Client: My target is a LysM repeat protein from Streptomyces, possibly just one domain of it: MTTNTANITHYTVKSGDTLTAIAARFGTTVEQLVKWNNIPNPDLIKVGQQLIVARADSPQETRYTGPVR

My starting design is an 83-residue minibinder: MSSLELRYYLRAVRLLKEAKKIRSEKEFRRTSIRIYMNLHKIMGDSPYVNNFLDWIEDVDDISEKQKKAIIETVEKWLKDLAS

In silico complex, binder last:
């Protein structure tokens, strides 16, 4: 398994997309998507909007908030 | 918060209460923009506020789900500013 924590990928919102589905597709979270893209509310996206959907493969970066160790 | 910022805040609160009663999509959009312009005066260069202004200017229709999202977002920002 190649670890790739620095790749930045863009995705254009299509009709019927949700941030939940996009997050699942790209292995990230809705919370991360809204932070990367300055989205004030997940329900306020539009078709044609460009989103940063960078891949993050670190288990600690996406699984937990706060101290775990 | 300064006294000038408080005036913008209270105006945004009044406009939000009006927005919740508005049935016309056109009037809701107009009132929402006025709310965000007042919030912009307090919050400054917030990329989240700027993203909303870009979105609201481009969207053709505002669904009931989106109207709820707009109101909830404004309520959250007002609560944060009041604390």
């Amino acid at each position: 398994m190649t670890t790739n924590t620095a790749n930045i990928t863009h995705y254009t919102v299509k009709s019927g997309d949700t941030l939940t589905a996009i997050a699942a597709r790209f292995g990230t979270t809705v919370e991360q998507l809204v932070k990367w893209n300055n989205i004030p509310n997940p329900d306020l996206i539009k078709v044609g909007q460009q989103l940063i959907v960078a891949r993050a493969d670190s288990p600690q970066e996406t699984r937990y908030t706060g101290p775990v160790r | 918060m300064s006294s000038l910022e408080l005036r913008y805040y209270l105006r945004a609160v009044r406009l939000l209460k009006e927005a919740k009663k508005i049935r016309s999509e056109k009037e809701f959009r107009r009132t929402s923009i006025r709310i965000y312009m007042n919030l912009h005066k307090i919050m400054g260069d917030s990329p989240y506020v700027n993203n909303f202004l870009d979105w609201i200017e481009d969207v053709d229709d505002i669904s009931e789900k989106q109207k709820k999202a707009i109101i909830e977002t404004v309520e959250k920002w007002l609560k944060d500013l009041a604390s």

How does it sit?

Consultant: All structures and binding effects here are computed predictions, not measurements. Binder helices 3 and 4 lie against a target loop. The binder's P47, Y48, N51, T73 and W77 meet the target stretch from N38 to N41, while its F52, W55, Q66, A69 and I70 surround target L44. Binder D58 and K65 form salt bridges with target K46 and D43, respectively.

Client: Y48 touches target N38, I39 and P40, D58 pairs with target K46, and A69 meets target N41 and L44. Does Y48->H/D58->E/A69->V disrupt association?

Consultant: Yes, association is predicted to suffer. The mutant has no reliable placement, and the blame can't be assigned to one change.

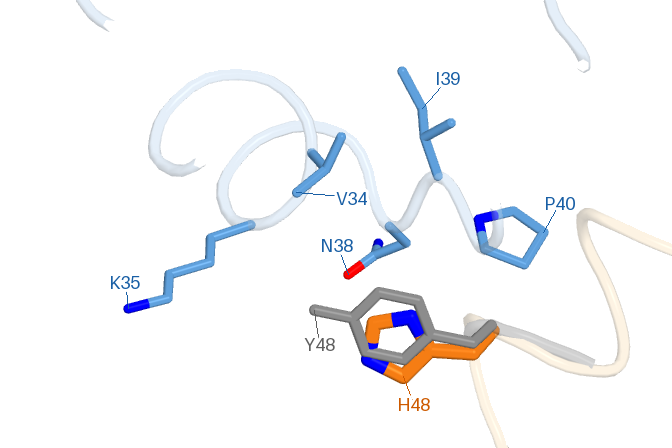
Y48->H overlaid on the earlier pose near target N38, I39 and P40, with the old side chain gray, the new one orange and target residues blue. These views use one predicted model apiece and draw its polar contacts as dashes; the discussion ignores those that don't recur across predictions.

Client: F52 and W55 both touch target L44, and W55 also reaches target I45 and K46. Is F52->M/W55->M a gain, a loss or neutral?

Consultant: A predicted loss, with no dependable pose. Flexible methionines may cover this patch less well than rigid rings.

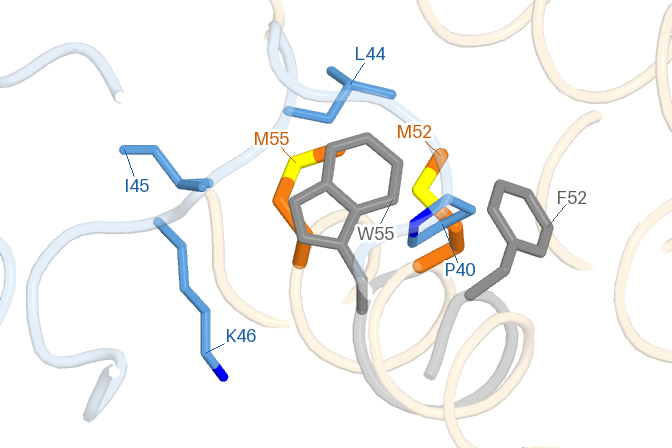
F52->M/W55->M beside target P40, L44, I45 and K46.

Client: F52->I/Q66->N/A69->G alters three residues lying against target L44. Is it enhancing, neutral or detrimental for affinity?

Consultant: Detrimental, as modelled. The new contacts are uncertain, but smaller residues might leave that leucine exposed.

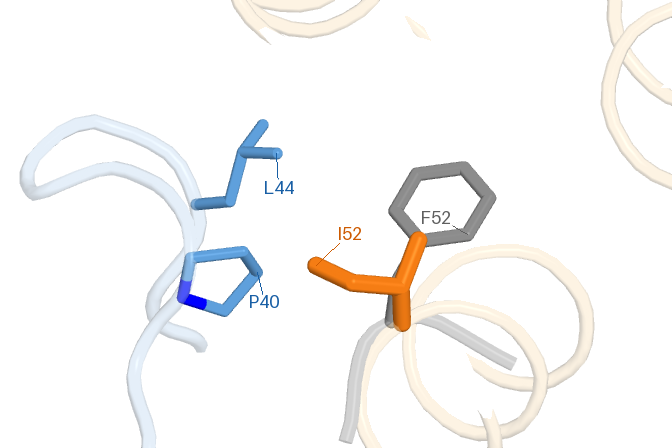
F52->I overlaid on the earlier pose near target P40 and L44.

Client: P47 and Y48 meet the target around N38, and F52 meets its L44. Is P47->Q/Y48->E/F52->M stronger or weaker than the start?

Consultant: Predicted weaker, with no settled position. Losing three rings could remove useful nonpolar packing.

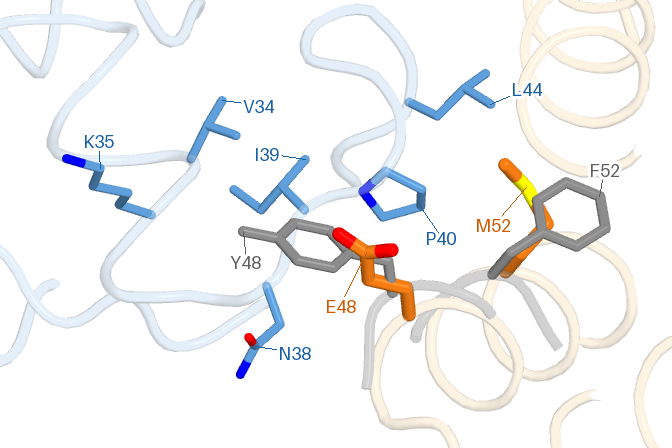
Y48->E/F52->M near target N38, I39, P40 and L44.

Client: F52, Q66 and I70 all contact target L44. Would you expect F52->Y/Q66->I/I70->W to help engagement?

Consultant: No, it is expected to hinder it. No trustworthy pose emerges, though extra bulk might crowd the leucine. The start remains the working design.

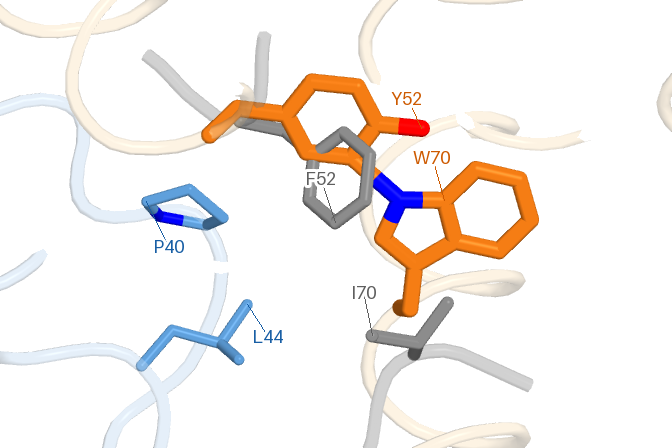
F52->Y/I70->W beside target P40 and L44.

Client: W55 lies across target L44, I45 and K46. Is the W55->F mutant predicted to be the better binder?

Consultant: Yes, predicted better, and it becomes the working design. F55 touches the same residues, so the contacts don't explain the gain. Perhaps the smaller ring fits more easily.

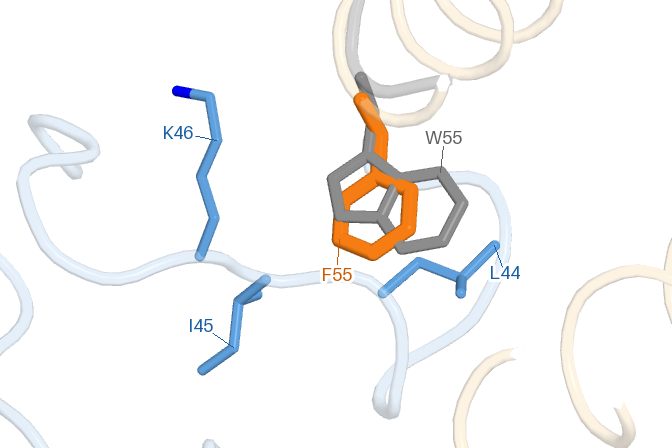
W55->F beside target L44, I45 and K46.

Client: Y48 now rests on target N38 and I39. Does Y48->I disrupt association?

Consultant: No, predicted association improves, and the change is kept. I48 touches target N38 and P40, and its compact, branched side chain may suit the nonpolar proline ring.

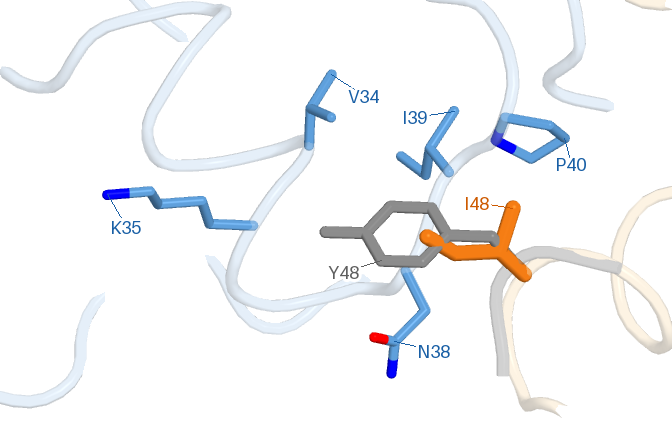
Y48->I near target N38, I39 and P40.

Client: P47 touches target N38, N51 hydrogen-bonds to the target backbone at N37 and N38, and F55 covers target L44 through K46. How would you label P47->Q/N51->L/F55->S: gain, loss or neutral?

Consultant: A large predicted loss, without a credible pose. Leucine's side chain can't make those hydrogen bonds, and serine offers little packing surface. Either could contribute.

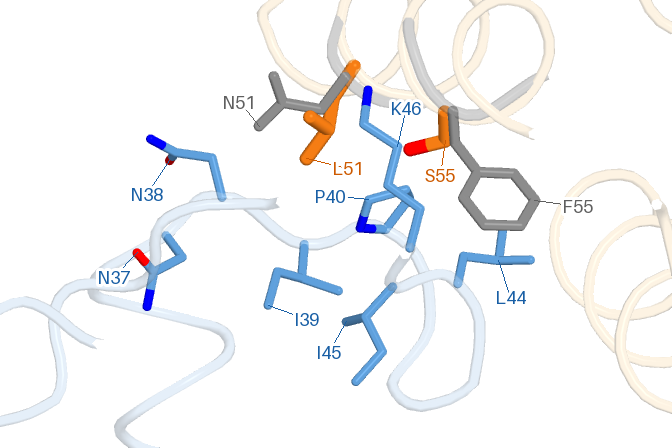
N51->L/F55->S overlaid on the earlier pose near target N37, N38, L44 and K46.

Client: T73 hydrogen-bonds to target N41. Is T73->H enhancing, neutral or detrimental?

Consultant: Strongly detrimental in the prediction, which can't place the binder reliably. The larger histidine probably can't reproduce threonine's short-reach hydrogen bond.

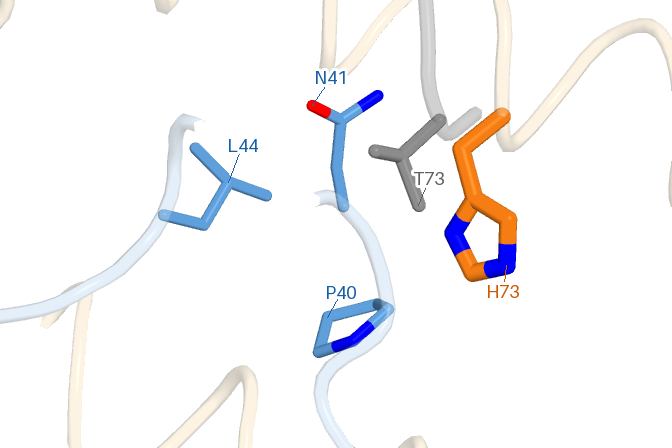
T73->H beside target P40, N41 and L44.

Client: P47 sits against target N38. Is P47->H stronger or weaker than the working design?

Consultant: Predicted weaker. H47 still touches target N38, so the contacts leave this unexplained. Proline may help shape this end of helix 3.

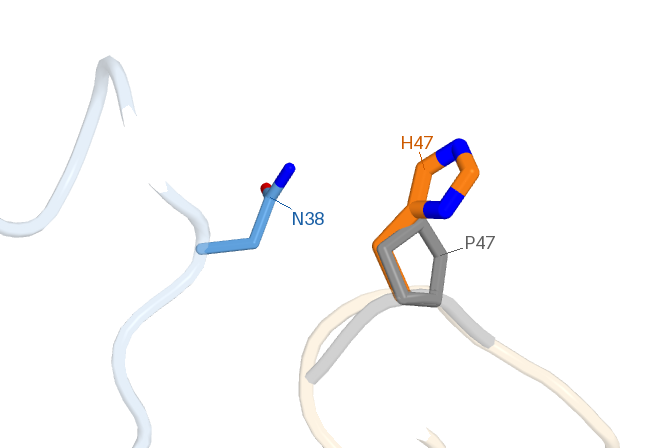
P47->H beside target N38.

Client: Q66 only grazes target D43, L44 and I45. Would you expect Q66->E to help?

Consultant: No, it is expected to hinder engagement badly. The pose is unresolved, but a negative charge near target D43 would plausibly be repelled.

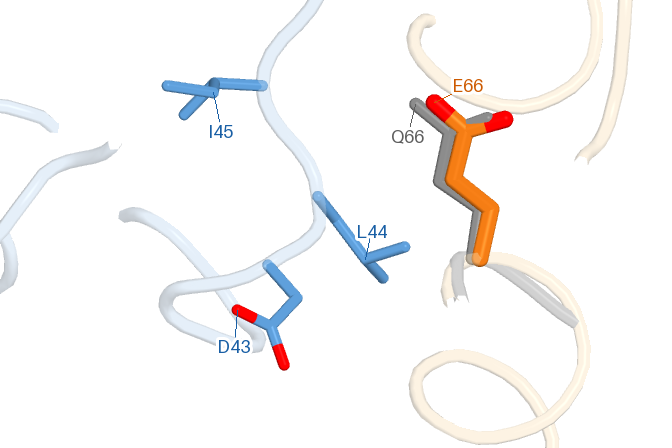
Q66->E overlaid on the earlier pose near target D43, L44 and I45.

Client: In the binder's loops, V59 brushes target K46 and S83 has no lasting target contact. Is V59->A/S83->Q predicted to bind better?

Consultant: Yes, predicted better, so both carry forward. A59 still just brushes target K46 and Q83 stays free, while binder Q66 settles against target L44. A subtle repositioning could be responsible, but neither change is isolated.

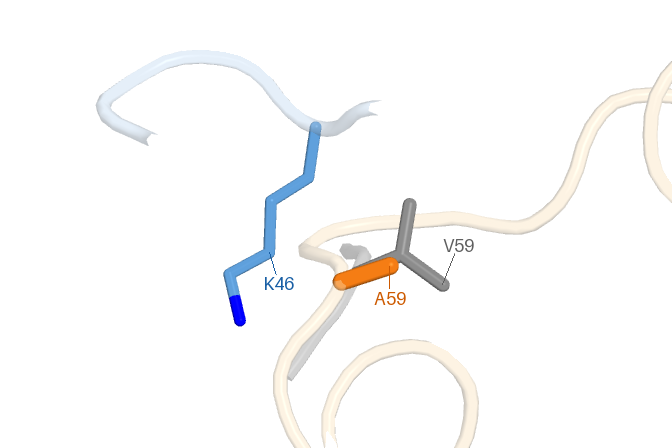
V59->A beside target K46.

Client: K20 in helix 1 and V49 in helix 3 make no consistent target contact. Does K20->R/V49->L disrupt association?

Consultant: No, modelled association is promoted, and both join the working design. Neither new residue engages the target, but binder Q66 gains a hydrogen bond to the backbone of target D43, and binder T73 meets target P40. The effect seems indirect.

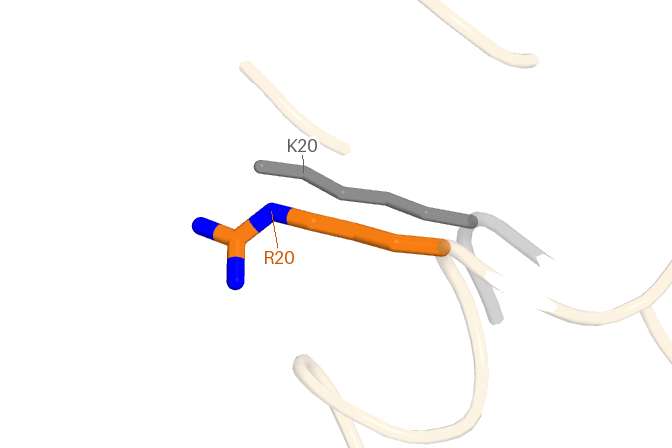
K20->R, with no target residue close enough to draw.

Client: K65 forms a salt bridge with target D43, and A69 touches target L44. Is K65->R/A69->P a gain, a loss or neutral?

Consultant: A large predicted loss. R65 lets go of the target, and binder Q66 loses its hydrogen bond and packing. P69 touches target D43 and L44 and makes a backbone hydrogen bond to target N41, and binder D58 gains a salt bridge to target K46, apparently without compensating. Proline may also strain helix 4.

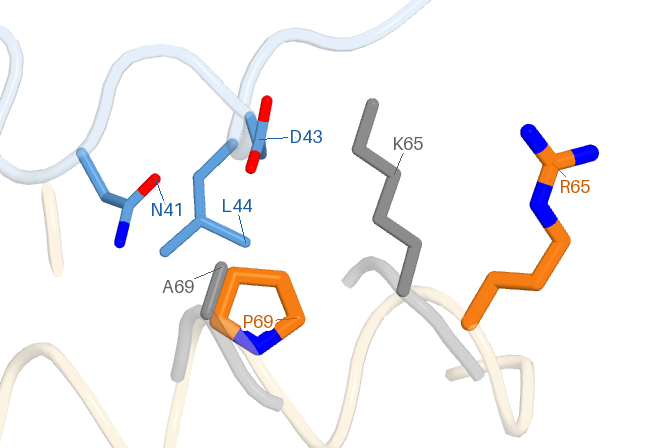
K65->R/A69->P near target N41, D43 and L44.

Client: L6 in helix 1 has no persistent target contact. How would you classify L6->R for affinity?

Consultant: Neutral, as computed, presumably because R6 also stays off the interface. The working design keeps L6.

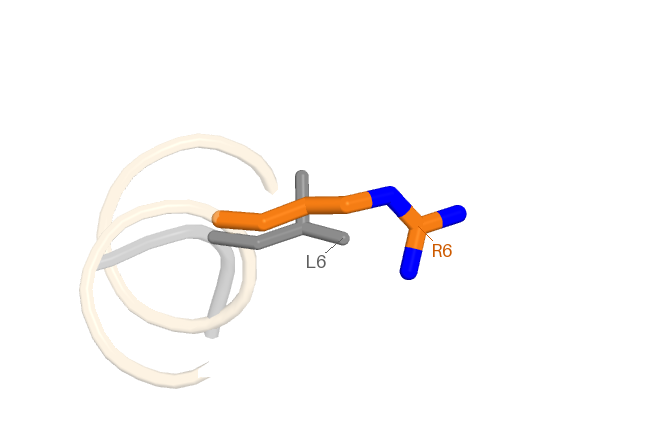
L6->R, with no target residue near enough to show.

Client: N51 bonds to the target backbone at N37 and N38, while F55 and A69 flank target L44. Is N51->Q/F55->E/A69->D stronger or weaker?

Consultant: Predicted far weaker, with no convincing placement. Two acids probably suit the nonpolar leucine poorly, especially with target D43 nearby.

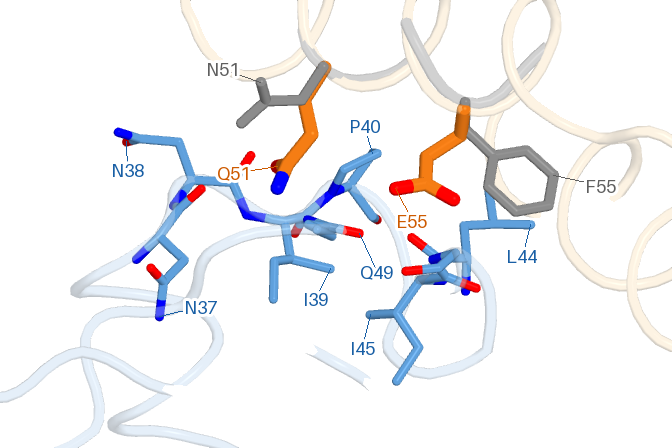
N51->Q/F55->E overlaid on the earlier pose near target N37, N38, L44 and K46.

Client: N51 has those same backbone bonds, while L10 in helix 1 and E57 in helix 3 lack stable target contacts. Would you expect L10->N/N51->T/E57->R to help?

Consultant: Yes, it is expected to help, and all three are kept. T51 hydrogen-bonds to the backbone of target N38 and rests against that residue and target P40. N10 and R57 stay off the interface. Binder A59 now presses on target K46, while I48 leaves target N38. Threonine's hydroxyl and methyl may suit this mixed surface, though its share of the gain is unknown.

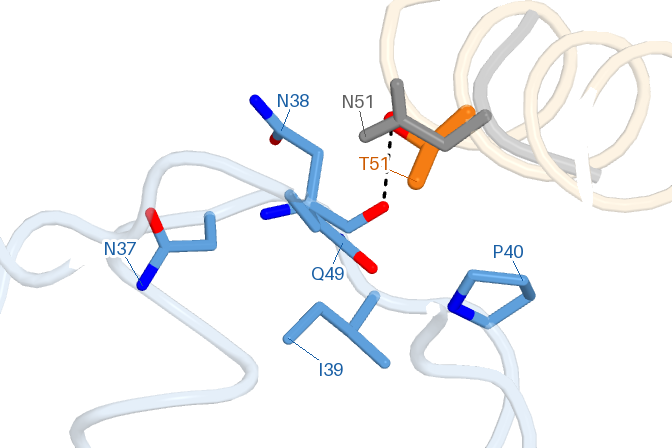
N51->T near target N37, N38 and P40.

Client: Which design comes out best overall?

Consultant: The one carrying L10->N/K20->R/Y48->I/V49->L/N51->T/W55->F/E57->R/V59->A/S83->Q. It is predicted to bind far better than the start, with a confidently modelled interface: MSSLELRYYNRAVRLLKEARKIRSEKEFRRTSIRIYMNLHKIMGDSPILNTFLDFIRDADDISEKQKKAIIETVEKWLKDLAQ

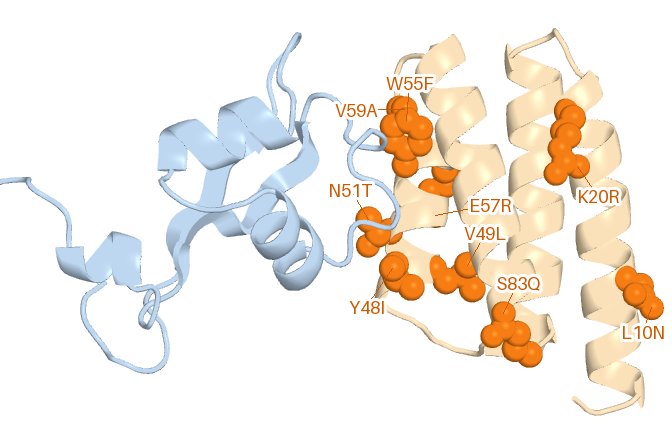
The final complex, with the target pale blue, the binder pale orange and side chains that differ from the start as orange spheres.

Client: So what does this target want from a binder?

Consultant: The predictions favor snug nonpolar cover for two target residues. L44 is enclosed by binder F55, Q66, A69 and I70, and P40 by binder I48, T51, F52 and W77. Single changes support phenylalanine over tryptophan at 55, isoleucine over tyrosine at 48, and proline over histidine at 47.

Around that core, they favor polar partners: binder T51 for the backbone of target N38, T73 for target N41, and a positive K65 and neutral Q66 for target D43.

They argue against glutamate at binder position 66 and histidine at 73. More tentatively, because those changes come in groups, they discourage serine or glutamate at 55, replacing F52 or A69, and giving up the K65 salt bridge.